The target is DNA repair protein RecO from the Patescibacteria group.

Target sequence: MVERSFICQAVVLKRTSIGETDRVVTLLSQEYGKFAAVAKGVRKLSSTKRALIEPGNIIKAYCVKTKSWPLLTQASLVDDTAHARESLSQIKQLHQLLEILDQLFVELELDRELFNLILTTRSLILDQRSSISFIRQHLEQIIASLGYQSATQAGFENLTDYITSLTNRKIHSFEYLTPKA

Starting binder sequence: DEDDFTPAEIDFFLAILYLEYSIEEDDPDLADEFYDFIESGDYDEERFEDIRDRLTPAQRRLLDKIRNFIRGRSQASVRRLFDRILRFLRRQ

A model of the two together, with the target as the first chain:
Amino acid sequence: MVERSFICQAVVLKRTSIGETDRVVTLLSQEYGKFAAVAKGVRKLSSTKRALIEPGNIIKAYCVKTKSWPLLTQASLVDDTAHARESLSQIKQLHQLLEILDQLFVELELDRELFNLILTTRSLILDQRSSISFIRQHLEQIIASLGYQSATQAGFENLTDYITSLTNRKIHSFEYLTPKA
Amino acid sequence: DEDDFTPAEIDFFLAILYLEYSIEEDDPDLADEFYDFIESGDYDEERFEDIRDRLTPAQRRLLDKIRNFIRGRSQASVRRLFDRILRFLRRQ
Repeated sequence: MVERSFICQAVVLKRTSIGETDRVVTLLSQEYGKFAAVAKGVRKLSSTKRALIEPGNIIKAYCVKTKSWPLLTQASLVDDTAHARESLSQIKQLHQLLEILDQLFVELELDRELFNLILTTRSLILDQRSSISFIRQHLEQIIASLGYQSATQAGFENLTDYITSLTNRKIHSFEYLTPKA
Repeated sequence: DEDDFTPAEIDFFLAILYLEYSIEEDDPDLADEFYDFIESGDYDEERFEDIRDRLTPAQRRLLDKIRNFIRGRSQASVRRLFDRILRFLRRQ
């Protein structure tokens, strides 16, 4: 039998309800890129881990890939966003990052440097000492690693508008990662 | 709306997914046969009974939920639903 079970470290990009108790969890991993998995009955997870699949968390995801769709069978927390949730500005910046990642990435393995850059960019947002300009610079490096021009070189000040132009898909977050002049 | 699913439609998909996972643990070849049957769009009652005979009681309950959902609906509409749910998940 070919192995269908796999484990990966991933950033939780978003969570969508399906049915009454189940979730679709969109994950960004080095090994598999962006993929979605069904998480059965989140209420059956332990109460201390009810926020395991919160957007922005880094988790160790235990998955089974059936022919129908991958299942997230277990998860453990690697790093949460609890401290950033006390700052509205950081929460908004985090959500903009997650939506950008969701739009730009597909189910394709990432090189280690790109995945580490993504994790670093997330950490800079969570670190209240980092400037918007510095965070934006790291996000521009992610975009460049995918082969795109920077937003500025393409004639955009606003990342939301730029990513929309690249993907032809609307980004719903407001613009939080543009340095003020 | 293409992405607007009823609870019954979601339960149908989840039953397929969970049954496939459960069968896979015991008999990977049967899991593949089950998936191929669902994907075929040709939901013959004799094929349901053939598969059912090879399942555990718990797996049979999931299969029966799937069969009951398909009854009373056209096979084409069920196949289109399955494809719609997969397209939705791919966009996630």

All structures and effects described here are model predictions, and none has been tested by experiment.

## Mutant 1: Q92G

Q92G is predicted to leave the binder less able to bind the target. The binder's C-terminal Q92 hydrogen-bonds to target T16, rests against V24 and makes a backbone hydrogen bond to T26. Glycine removes the side chain that presumably secures this end, and the mutant cannot be placed reliably. The starting design remains the parent.

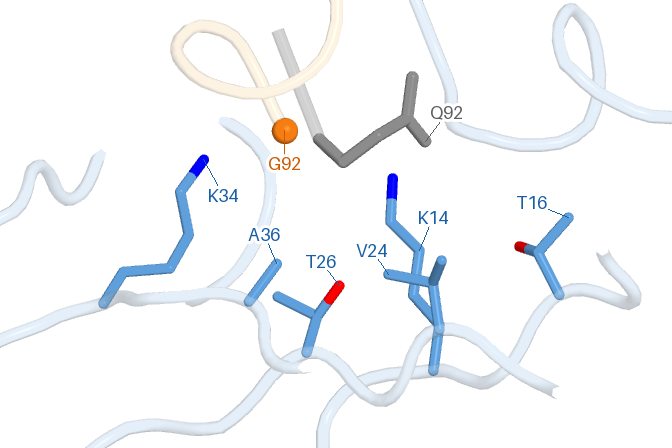
Q92G near target T16, V24 and T26, with the old side chain in gray, the new one in orange and target residues in blue. In every panel, a dashed line is a polar contact in that particular model; the description keeps to bonds found in a majority of the models.

## Mutant 2: L89Q

Predicted affinity is compromised by L89Q. In binder helix 5, L89 lies against target V24 and W69. A polar amide probably suits this nonpolar patch poorly, and no dependable binding mode emerges. The parent is kept.

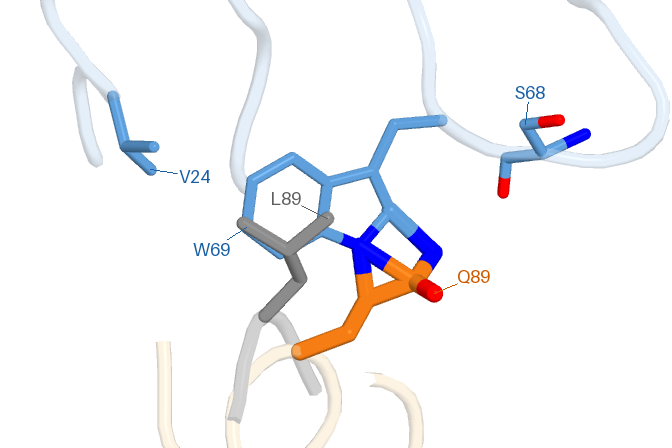
L89Q beside target V24, S68 and W69.

## Mutant 3: R91Y

For R91Y, modelled binding deteriorates. R91, in binder helix 5, only grazes target K14 and R169, and tyrosine finds no lasting partner. The neighboring binder Q92 loses its contact with target V24 and its backbone bond to T26, so the cost may be indirect. The mutation is dropped.

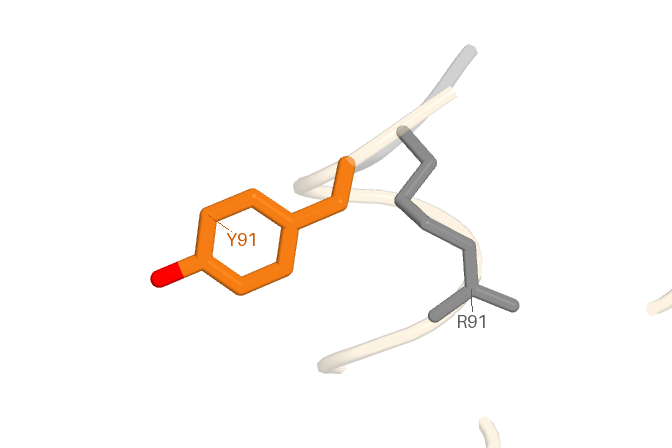
R91Y, with no target residue near enough to be drawn.

## Mutant 4: Y35D

Y35D is expected to weaken binding. In binder helix 2, the Y35 ring lies against target K67 and S68, whereas aspartate reaches only K67. Binder E20 also loses its hydrogen bonds to S68, and binder D32 its packing against K67. The ring likely supports the whole network around this target loop, and it is retained.

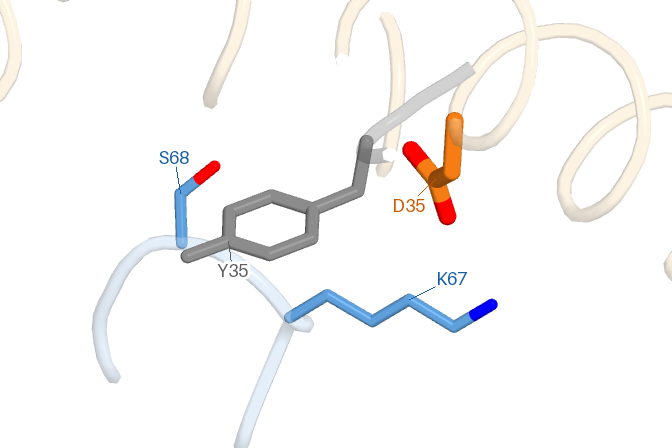
Y35D beside target K67 and S68.

## Mutant 5: I10S

Predicted affinity improves with I10S. In binder helix 1, I10 rests against target I18 and G19, which serine merely brushes, while binder Y21 gains contact with target T66. A small polar residue may let the helix settle better, although the contacts do not clearly explain the gain. I10S becomes the parent.

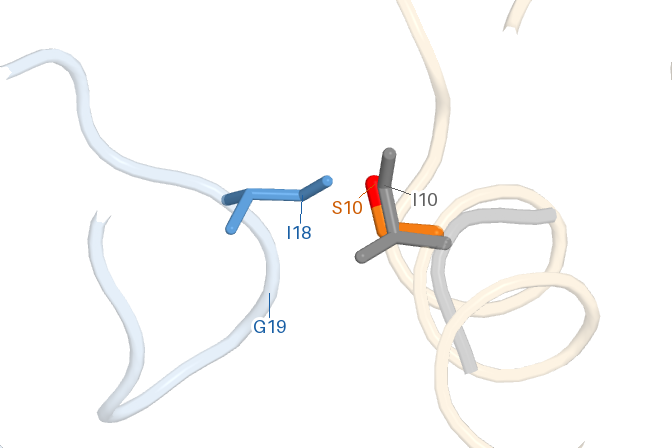
I10S beside target I18 and G19.

## Mutant 6: L89I

For L89I, computed binding deteriorates sharply. The parent's leucine in helix 5 meets target V24 and W69, but the mutant has no trustworthy placement. Isoleucine is equally nonpolar and branches closer to the backbone, which suggests that this site reads shape as well as polarity. Leucine stays.

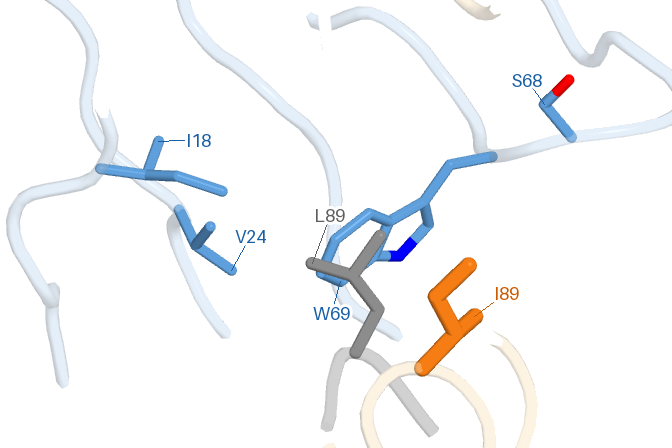
L89I near target I18, V24, S68 and W69.

## Mutant 7: Y21E

Y21E is predicted to leave the binder about as able to bind as the parent. In binder helix 1, Y21 touches target V64, T66 and L71. Glutamate keeps V64 and L71 and forms a salt bridge with K40.

Nearby, binder P7 gains contact with target E20, binder D11 forms a salt bridge with target R23, and binder L14 trades target I18 and D22 for R23. Binder Y18 loses its hydrogen bond to target D22. Gains and losses appear to cancel, and the parent is unchanged.

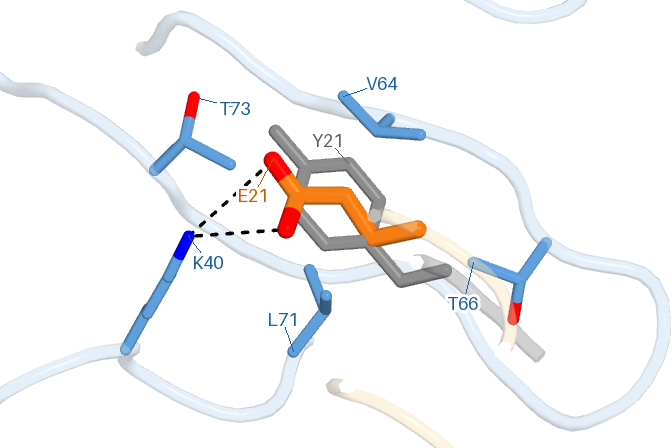
Y21E among target K40, V64, T66, L71 and T73.

## Mutant 8: L17M

Modelled affinity falls with L17M. At this helix 1 position, both side chains meet target V38, W69 and L71. Binder F5, P7 and S10 gain contacts around target I18 and E20, but binder L14, Y18 and Y21 lose theirs with target I18, D22 and T66, respectively. The longer, more flexible methionine may shift the helix, and it is not adopted.

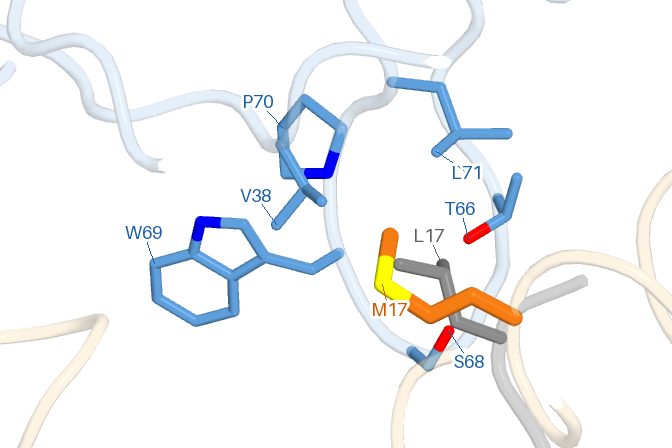
L17M near target V38, W69 and L71.

## Mutant 9: E24K

For E24K, predicted binding is far poorer. In binder helix 1, E24 lies against target R4 and forms a salt bridge with it. Lysine brings a positive charge toward that arginine, and repulsion may be why the complex cannot be modelled with confidence. The parent stands.

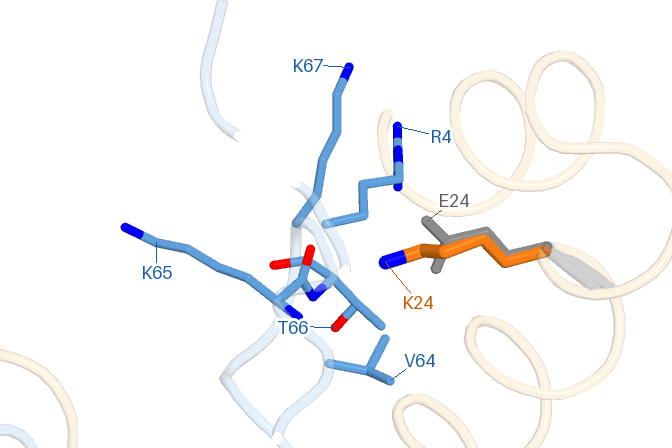
E24K laid onto the parent's pose, near target R4, V64 and K67.

## Mutant 10: R90Q

R90Q is expected to bind about as well as the parent. Arginine and glutamine at this helix 5 position both rest against target W69, so the contact seems not to need a positive charge. The mutation is not carried forward.

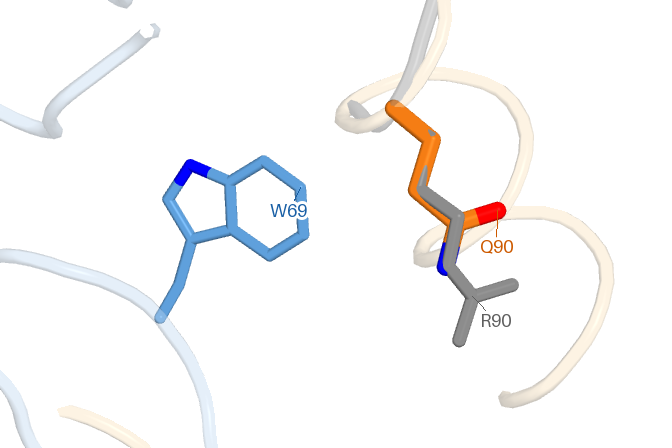
R90Q beside target W69.

## Mutant 11: Q92N

Predicted affinity is severely compromised by Q92N. The binder's terminal residue keeps its backbone bond to target T26, but exchanges T16 and V24 for packing and a hydrogen bond with K14. Binder E20 gains a hydrogen bond to target T66, while binder Y21 loses contact there. Asparagine is probably too short to reach glutamine's partners, and the parent is kept.

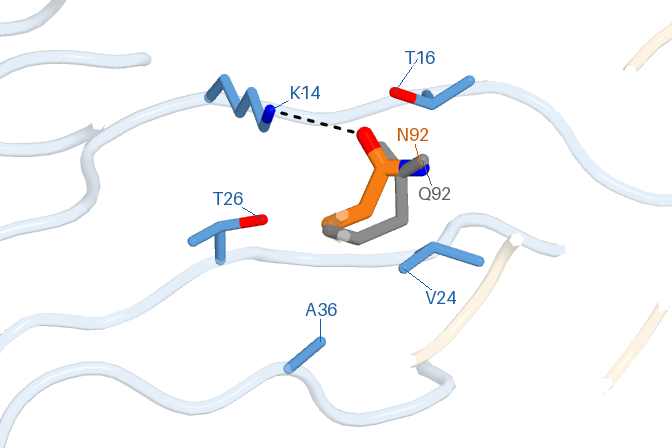
Q92N near target K14, T16, V24 and T26.

## Mutant 12: Q92E

For Q92E, modelled binding worsens greatly. Glutamate matches glutamine in length but is charged and lacks its side-chain hydrogen-bond donor, which may suit the site at target T16 and V24 badly. No reliable complex results. Together, the substitutions at the binder's terminus suggest that both reach and a neutral amide matter, and Q92 stays.

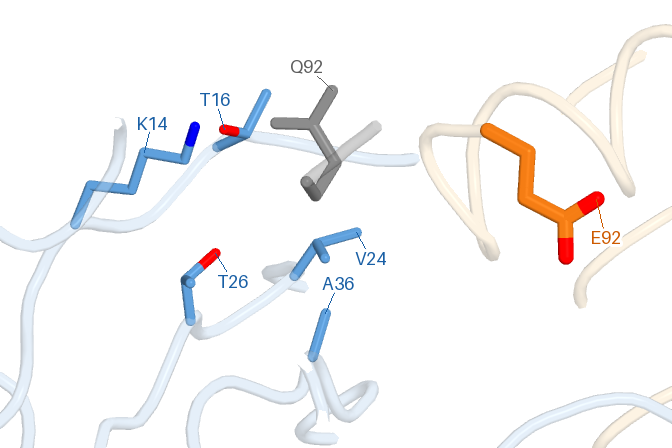
Q92E laid onto the parent's pose, near target K14, T16, V24 and T26.

## Mutant 13: E24L

E24L is predicted to leave the binder much better able to bind. Leucine in helix 1 gives up the salt bridge with target R4 but still lies against that residue. Binder L17 gains contact with target S68 and binder F88 with T16, while binder Y21 loses T66.

The salt bridge thus appears dispensable, which points to the added positive charge as the problem in E24K. Leucine may fit the nonpolar stem of the arginine, and it generally favors helices. I10S+E24L becomes the parent.

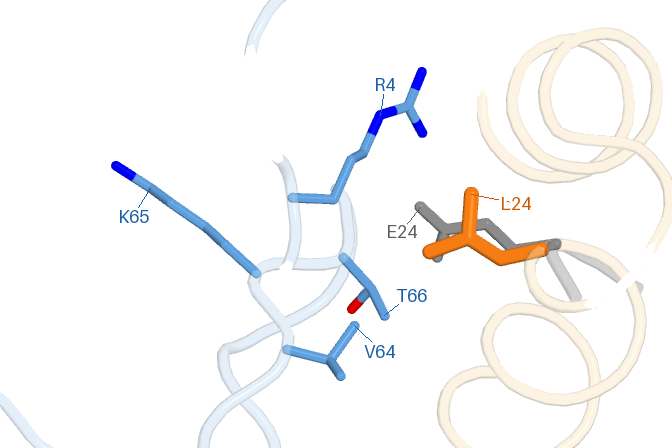
E24L near target R4, V64, K65 and T66.

## Mutant 14: L89F

Computed affinity drops steeply with L89F. In helix 5, phenylalanine keeps leucine's contacts with target V24 and W69 and adds V38. Binder F13 gains target I18 and W69, and binder I85 also reaches W69. However, binder L17, F88 and R90 lose target S68, T16 and W69, respectively. The bulky ring probably disturbs a close fit, again suggesting a site shaped for leucine. The parent is retained.

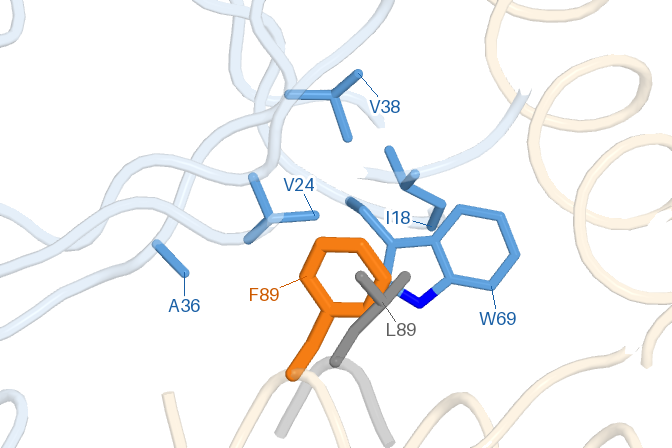
L89F among target I18, V24, A36, V38 and W69.

## Mutant 15: L86Q

For L86Q, predicted binding declines. Both side chains at this helix 5 position only skim target S68 and W69, and binder F13 gains contact with target I18. These contacts do not explain the loss, though leucine may support the binder's own fold. The mutation is dropped.

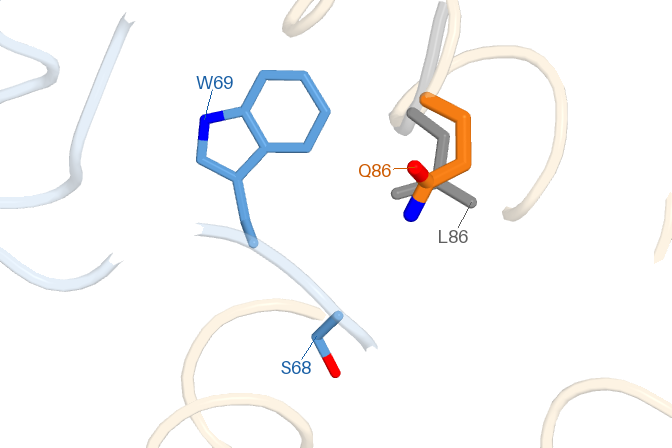
L86Q beside target S68 and W69.

## Mutant 16: I85M

I85M is expected to leave binding essentially as it is. I85, in binder helix 5, has no persistent target contact. Methionine just reaches target I18, while binder F88 loses T16. The position appears peripheral, and the parent is unchanged.

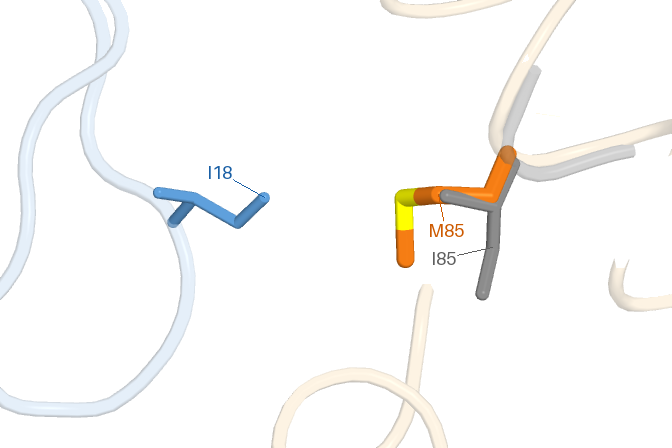
I85M near target I18.

## Mutant 17: D44T

Predicted affinity is largely unaltered by D44T. Neither residue in this binder loop makes sustained contact with the target, which probably explains the tolerance. Binder L24 gains target V2 and binder L17 loses target S68, with little net effect. The mutation is not adopted.

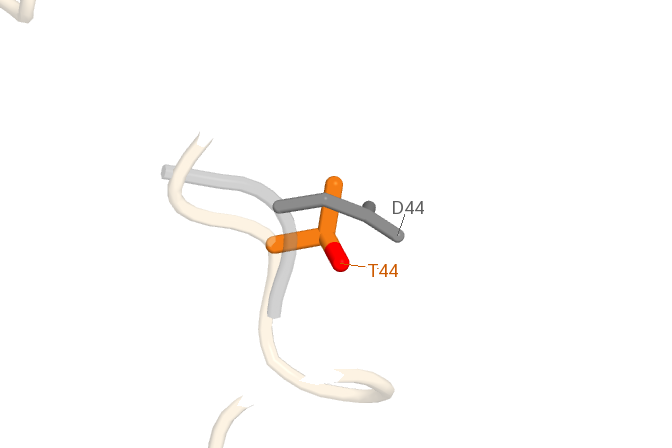
D44T, with no target residue within drawing range.

## Final design and target preferences

The best design is I10S+E24L, which has a confidently modelled interface and is predicted to bind far better than the starting design.

Final binder sequence: DEDDFTPAESDFFLAILYLEYSILEDDPDLADEFYDFIESGDYDEERFEDIRDRLTPAQRRLLDKIRNFIRGRSQASVRRLFDRILRFLRRQ

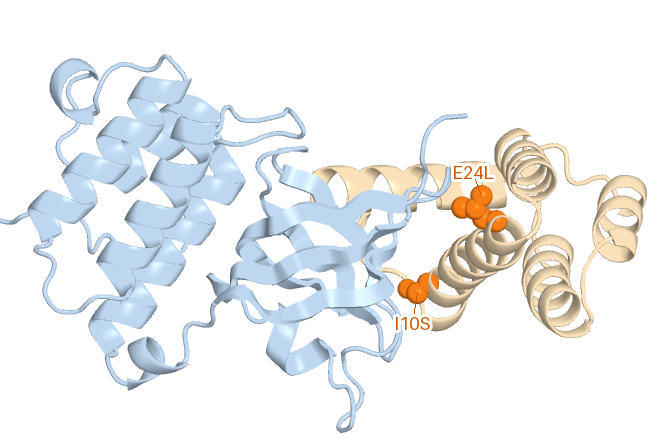
The final complex, with the target in pale blue, the binder in pale orange and the side chains that differ from the start as orange spheres.

The predictions favor a closely fitted nonpolar center, with binder L17 against target V38, W69 and L71, and binder L89 against V24 and W69. At the C-terminus they favor Q92, whose long, neutral amide reaches target T16 while its backbone bonds to T26. They also favor the Y35 ring against target K67 and S68, where binder E20 supplies hydrogen bonds and binder D32 and D36 form salt bridges with target R4 and K67, respectively. Binder Y18 bonds to target D22, although neither it nor those acidic residues were mutated.

Leucine is preferred at binder position 24, facing target R4, and a small polar serine at position 10, beside target I18 and G19. Binder L86 and R91 are worth keeping despite their marginal contacts, while positions 21, 44, 85 and 90 tolerate the substitutions tried.

The models disfavor a positive charge facing target R4, methionine at binder position 17, aspartate at 35, a polar, β-branched or aromatic residue at 89, and a shortened or acidic side chain at 92. Added contacts and salt bridges do not by themselves raise predicted affinity against this target.